Student: How does a nanobody grip a site on dihydrofolate reductase where exposed hydrophobic side chains lie among charged ones?

The target is: MISFVWAEDQKHQIGYKGHLPWRLPADLAHFKEVTMGHPMVMGKKTFDSFPGLLPRRQHIVLTHDTNLKEKYKDNPQVEIMNSIDELTSWLDENQFQEVSVIGGAMLFNLLLNKVDKLYKTEILSEFNGDTVMPTINYDEFKLVSKKIGKVDEKNKYPYVFLEYERK

The starting nanobody is: QWQLVESGGGLVQAGGSLRLSCTASGFTFRIIVMGWYRQTAGNEREWVALIDDDGNTAYADSVKGRFTISRDNAKNTVYLQMNSLKPEDTAVYYCTALAVGRRGTPSVLYWGQGTPVTVSS

Tutor: It has to cover the greasy surface without stranding charges away from water. Every structure and outcome here is computed, with no affinity measurement behind it. Mutated residues are always the nanobody's, and the partners they touch are the target's. Each step is compared with the template, the best design so far.

Student: Tighter or looser binding after arginine 30 to histidine and arginine 102 to tyrosine? Arg30 sits near the like-charged Lys146, and Arg102 grazes Asp139.

Tutor: Looser, by prediction. Neither replacement finds a steady partner, and hydrogen bonds to target Tyr164 and Gln10 disappear, perhaps outweighing any relief from repulsion.

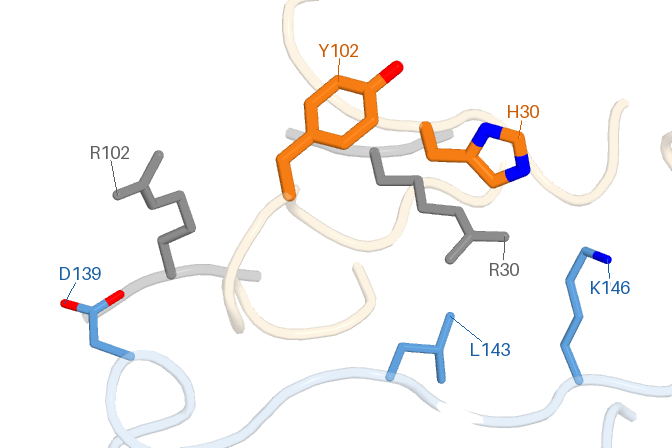
Arginine 30 to histidine and arginine 102 to tyrosine, old side chains gray and new orange, with target Asp139, Leu143 and Lys146 blue. Throughout, dashed lines are the polar contacts of just the one model drawn; a bond that most other predictions lack is treated as absent in the text.

Student: What happens with threonine 105 to isoleucine and proline 106 to alanine? Thr105 brushes Tyr138, and Pro106 rests on His12.

Tutor: Predicted binding increases, and both join the template. Those contacts persist, while nanobody Val33 reaches Val160 and Arg103 trades its Asp139 salt bridge for contact with Asn137. Removing proline may let the CDR3 loop resettle.

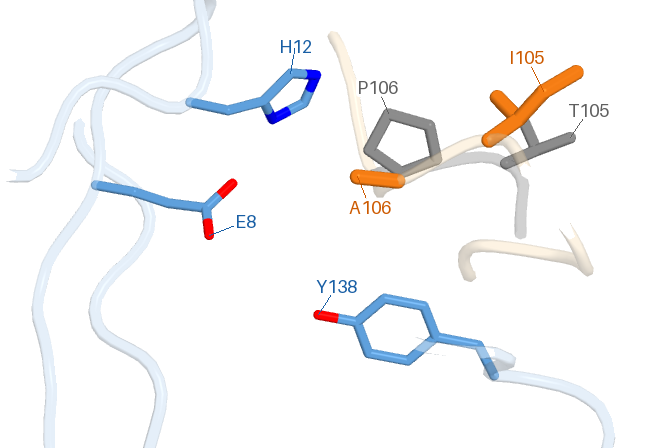
Threonine 105 to isoleucine and proline 106 to alanine, near target His12 and Tyr138.

Student: Good or bad for binding: arginine 103 to tyrosine with serine 107 to threonine? Arg103 lies against Asn137, and Ser107 hydrogen-bonds to Tyr164.

Tutor: Very bad, as modelled. Tyr103 adds Asp139, and Thr107 bonds to Lys120 and Glu122 instead. Packing lost at target Leu124, Leu143 and Val160 probably costs more.

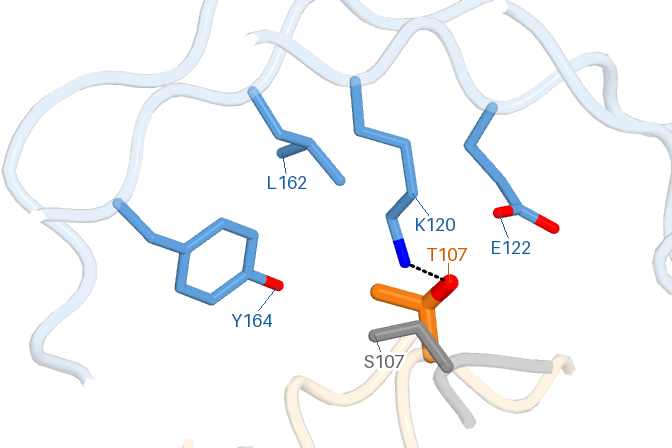
Serine 107 to threonine, near target Lys120, Glu122 and Tyr164.

Student: Tighter or looser after leucine 98 to asparagine and glycine 104 to alanine? Leu98 covers Leu124, and Gly104 skims Thr135 and Ile136.

Tutor: Far looser in the prediction, with no reliable bound arrangement. A polar amide may suit Leu124 poorly, though the mutations aren't separated.

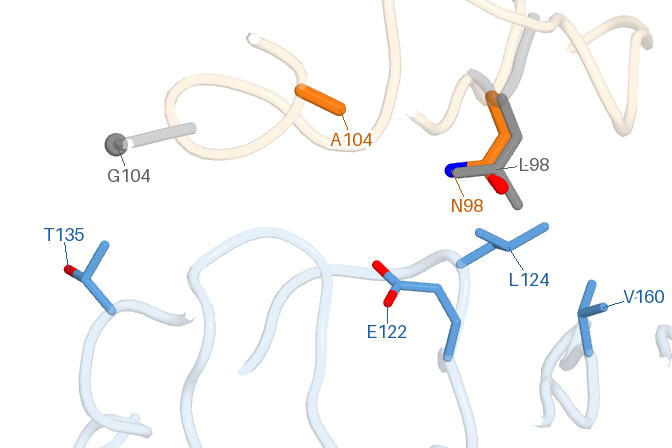
Leucine 98 to asparagine and glycine 104 to alanine, near target Leu124, Thr135 and Val160.

Student: What follows aspartate 52 to alanine and arginine 103 to glycine? Asp52 meets Lys146 and Ile148, and Arg103 meets Asn137.

Tutor: Computed binding falls sharply. No trustworthy complex emerges, so contacts can't say why.

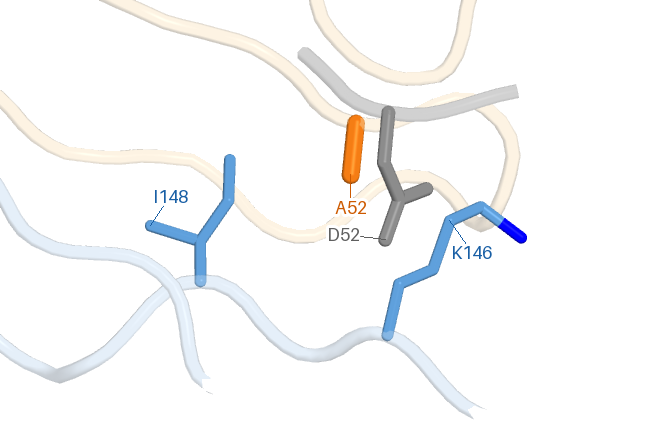
Aspartate 52 to alanine, near target Lys146 and Ile148.

Student: Good or bad: arginine 103 to histidine alone, at that Asn137 contact?

Tutor: Predicted to be bad. His103 only grazes Asp139, and packing at target Val160, Lys146 and His12 diminishes despite gains elsewhere. The ring may seat the loop differently.

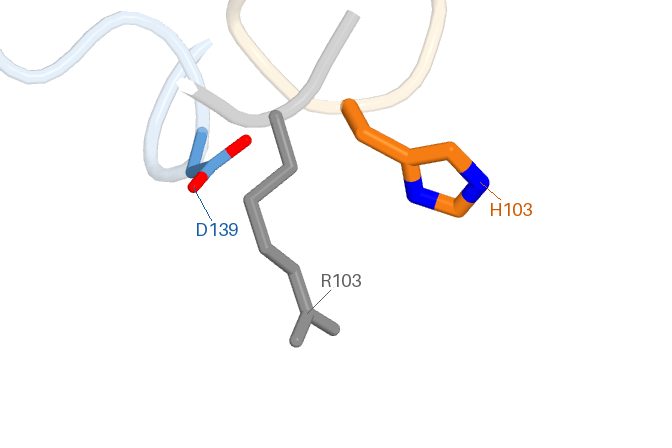
Arginine 103 to histidine near target Asp139, with the old binder overlaid on the new pose.

Student: Tighter or looser after valine 108 to arginine? Val108 lightly touches Gln10 and His12.

Tutor: Tighter, by prediction, so it's kept. Arg108 only brushes Gln10 and Glu122, but nanobody Leu98 gains contact with Glu122 and Val160. Attraction between arginine and that glutamate may help.

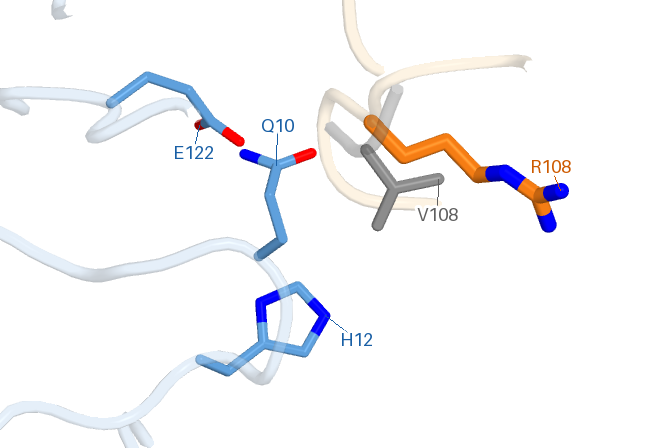
Valine 108 to arginine, near target Gln10, His12 and Glu122.

Student: What happens with aspartate 52 to phenylalanine and valine 100 to lysine? They currently lean on Ile148 and Leu143, respectively.

Tutor: Expected binding drops steeply, leaving no dependable pose. The ring might crowd its neighbors, or lysine's charge might suit the leucine poorly.

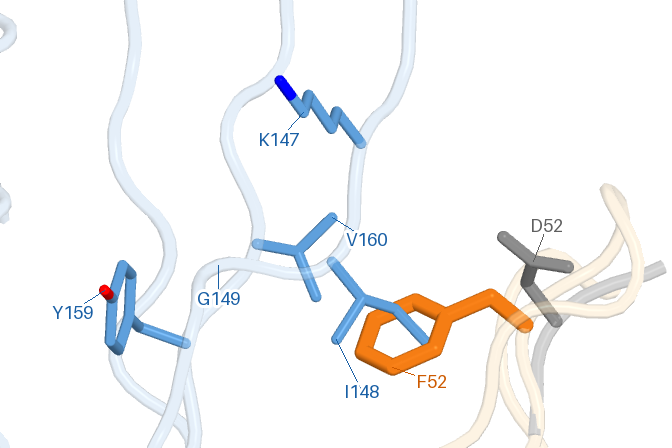
Aspartate 52 to phenylalanine, overlaid on the earlier pose near target Ile148 and Val160.

Student: Good or bad: arginine 103 to glycine with glycine 104 to leucine? Arg103's backbone bonds to Asp139, and Gly104 skims Ile136 through Asp139.

Tutor: Good, as computed, and both are kept. Gly103 retains that bond and adds one to Tyr138's backbone, while Leu104 settles against Thr135 and Asn137. Glycine's flexibility may help the leucine fit. Its earlier poor showing thus seems to reflect the partner mutation or the template.

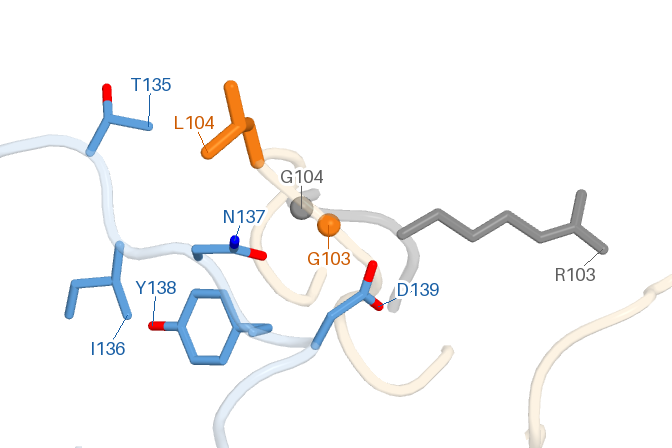
Arginine 103 to glycine and glycine 104 to leucine, along target Thr135 through Asp139.

Student: Tighter or looser after isoleucine 32 to valine and leucine 50 to histidine? Ile32 contacts Leu143 and Lys146, and Leu50 spans Leu124 and Ile148.

Tutor: Much looser, as modelled. Val32 loses Leu143 and His50 loses Leu124, suggesting that shorter or more polar side chains cover these leucines poorly.

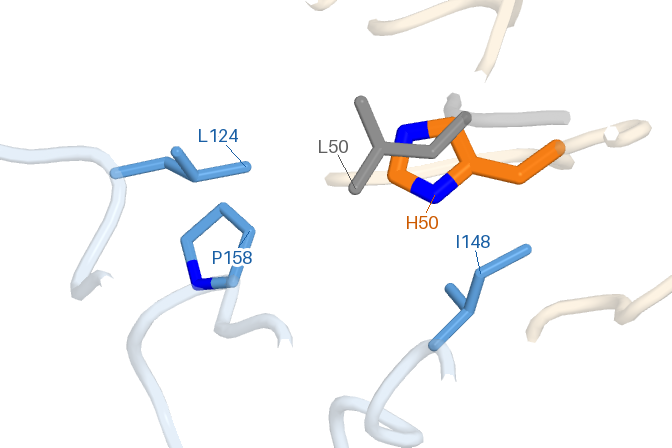
Leucine 50 to histidine, near target Leu124, Ile148 and Pro158.

Student: What about aspartate 52 to glutamine and glycine 103 to glutamine? Asp52 touches Ile148, and Gly103's backbone bonds to Tyr138 and Asp139.

Tutor: Predicted binding decreases. Gln103 keeps those bonds, and Gln52 adds others to the backbone of Lys146 and Ile148. However, nanobody Asp54 loses its salt bridge to Lys146, a plausible cause.

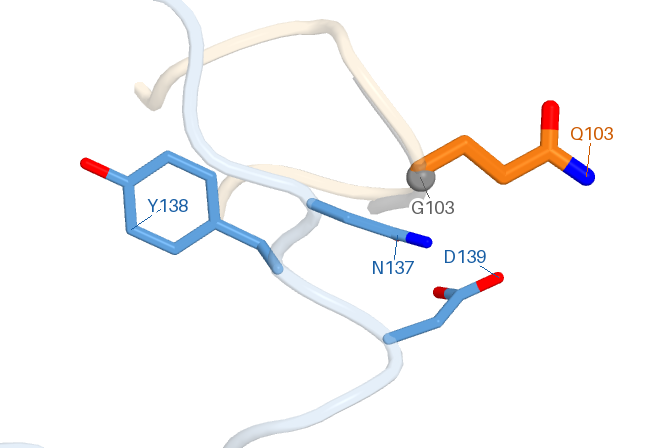
Glycine 103 to glutamine, near target Asn137, Tyr138 and Asp139.

Student: Good or bad: arginine 102 to threonine with arginine 108 to asparagine? Arg102 grazes Tyr138 and Asp139, and Arg108 grazes Gln10 and Glu122.

Tutor: Bad, by prediction, although Thr102 hydrogen-bonds to Asp139 and Asn108 to His12. Positive charge near the target's carboxylates may be worth more.

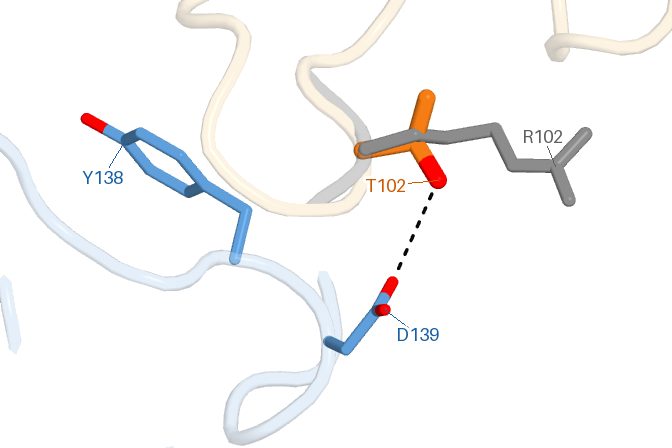
Arginine 102 to threonine, near target Tyr138 and Asp139.

Student: Tighter or looser after leucine 50 to phenylalanine and aspartate 52 to glycine? Both touch Ile148, and Leu50 also reaches Leu124.

Tutor: Looser, as computed. Phe50 keeps Leu124 but exchanges Ile148 for Pro158, and Gly52 scarcely reaches Ile148. Uncovering that isoleucine may be the cost.

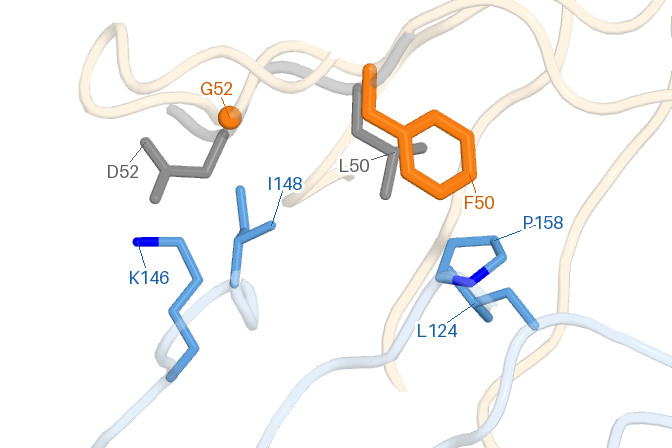
Leucine 50 to phenylalanine and aspartate 52 to glycine, near target Leu124, Ile148 and Pro158.

Student: What happens with arginine 30 to glutamate and alanine 58 to tyrosine? Arg30 still neighbors Lys146, and Ala58 brushes Ile148.

Tutor: Modelled binding decreases greatly. Glu30 pairs with Lys146 and Tyr58 meets Ile148, but nanobody Asp54's salt bridge goes, along with packing at target Leu143 and Leu124. The new contacts may displace better ones.

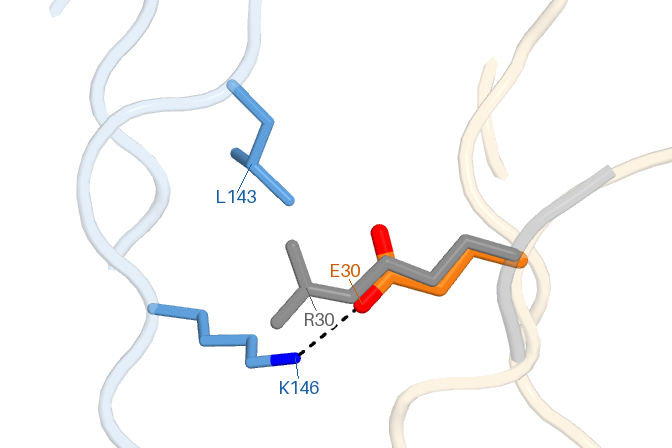
Arginine 30 to glutamate, near target Leu143 and Lys146.

Student: Good or bad: leucine 104 to isoleucine with leucine 109 to histidine? Leu104 contacts Thr135 and Asn137, while Leu109 contacts Leu124 and Gln10, bonding to the latter through its backbone.

Tutor: Very bad, in the prediction. Ile104 keeps only Thr135, and His109 only Gln10. Nanobody Leu50 also leaves Leu124, so weakened hydrophobic packing is a likely reason.

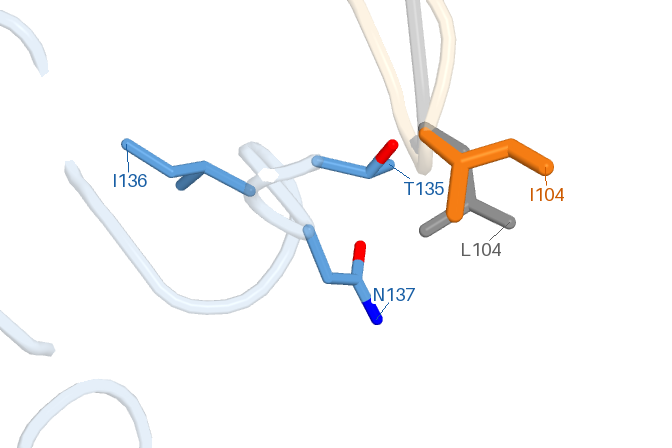
Leucine 104 to isoleucine, near target Thr135, Ile136 and Asn137.

Student: Tighter or looser after isoleucine 51 to tyrosine and valine 100 to phenylalanine? Ile51 skims Ile148, and Val100 now just brushes Leu143 and Tyr164.

Tutor: Predicted to be far looser. Tyr51 has no lasting partner, and although Phe100 meets Tyr164, nanobody Ile32 loses Leu143 and Leu50 loses Leu124. The added bulk may pry the surfaces apart.

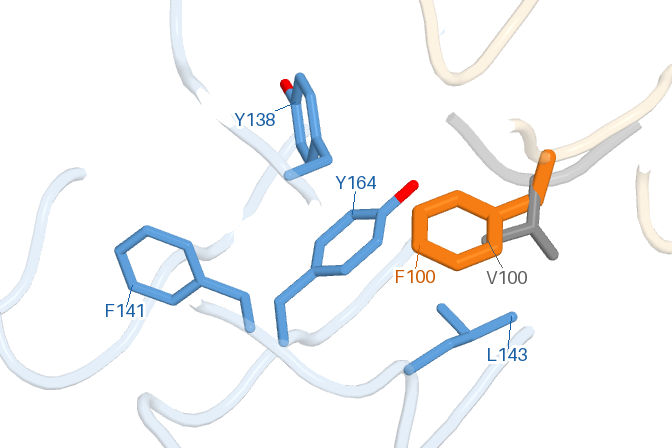
Valine 100 to phenylalanine, near target Leu143 and Tyr164.

Student: What follows alanine 58 to valine and serine 107 to proline? Ala58 grazes Ile148, and Ser107 now hydrogen-bonds to Lys120 and Glu122.

Tutor: Computed binding increases, and both enter the template. Val58 nestles against Ile148 and Val151, Pro107 against Tyr138 and Leu162, and nanobody Gly101's backbone bonds to Tyr164. These gains apparently outweigh losing serine's bonds and some packing, including Leu50's contact with Leu124.

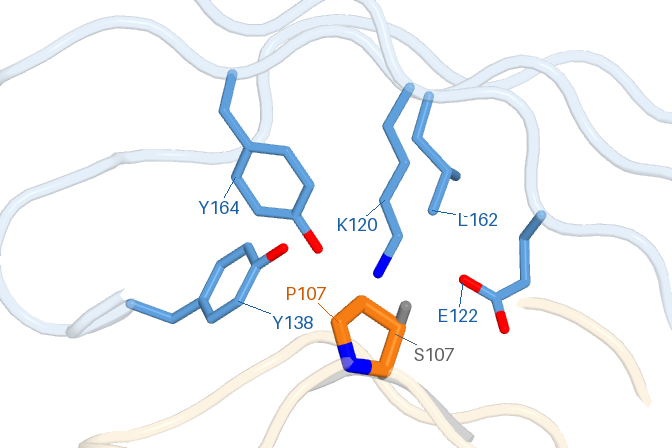
Serine 107 to proline, near target Tyr138, Leu162 and Tyr164.

Student: Which design is best overall?

Tutor: This template, with a confidently modelled interface and far better predicted binding than the start: QWQLVESGGGLVQAGGSLRLSCTASGFTFRIIVMGWYRQTAGNEREWVALIDDDGNTVYADSVKGRFTISRDNAKNTVYLQMNSLKPEDTAVYYCTALAVGRGLIAPRLYWGQGTPVTVSS

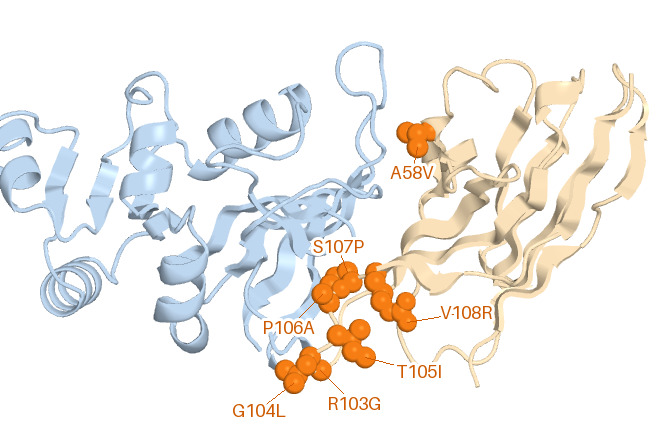
The final complex, target pale blue and binder pale orange, with side chains changed from the start as orange spheres.

Student: So what does this target want?

Tutor: The predictions favor hydrophobic cover over its strands and nearby loops: nanobody Ile32 and Val100 on Leu143, Leu98 and Leu109 on Leu124, Trp47 and Leu50 on Pro158, Val58 on Ile148 and Val151, and Pro107 on Leu162 and Tyr138.

Around that, they favor nanobody Asp53 and Asp54 paired with Lys146, Asp52 beside Ile148, Leu104 against Thr135 and Asn137, and Arg108 near Glu122. Nanobody Tyr37 and the backbones of Gly101, Gly103 and Leu109 supply hydrogen bonds.

They disfavor polar replacements in the hydrophobic patch, new aromatic bulk, and polar bonds bought by disturbing established packing or salt bridges. Since most mutations come in pairs, these preferences at individual positions remain largely inferences.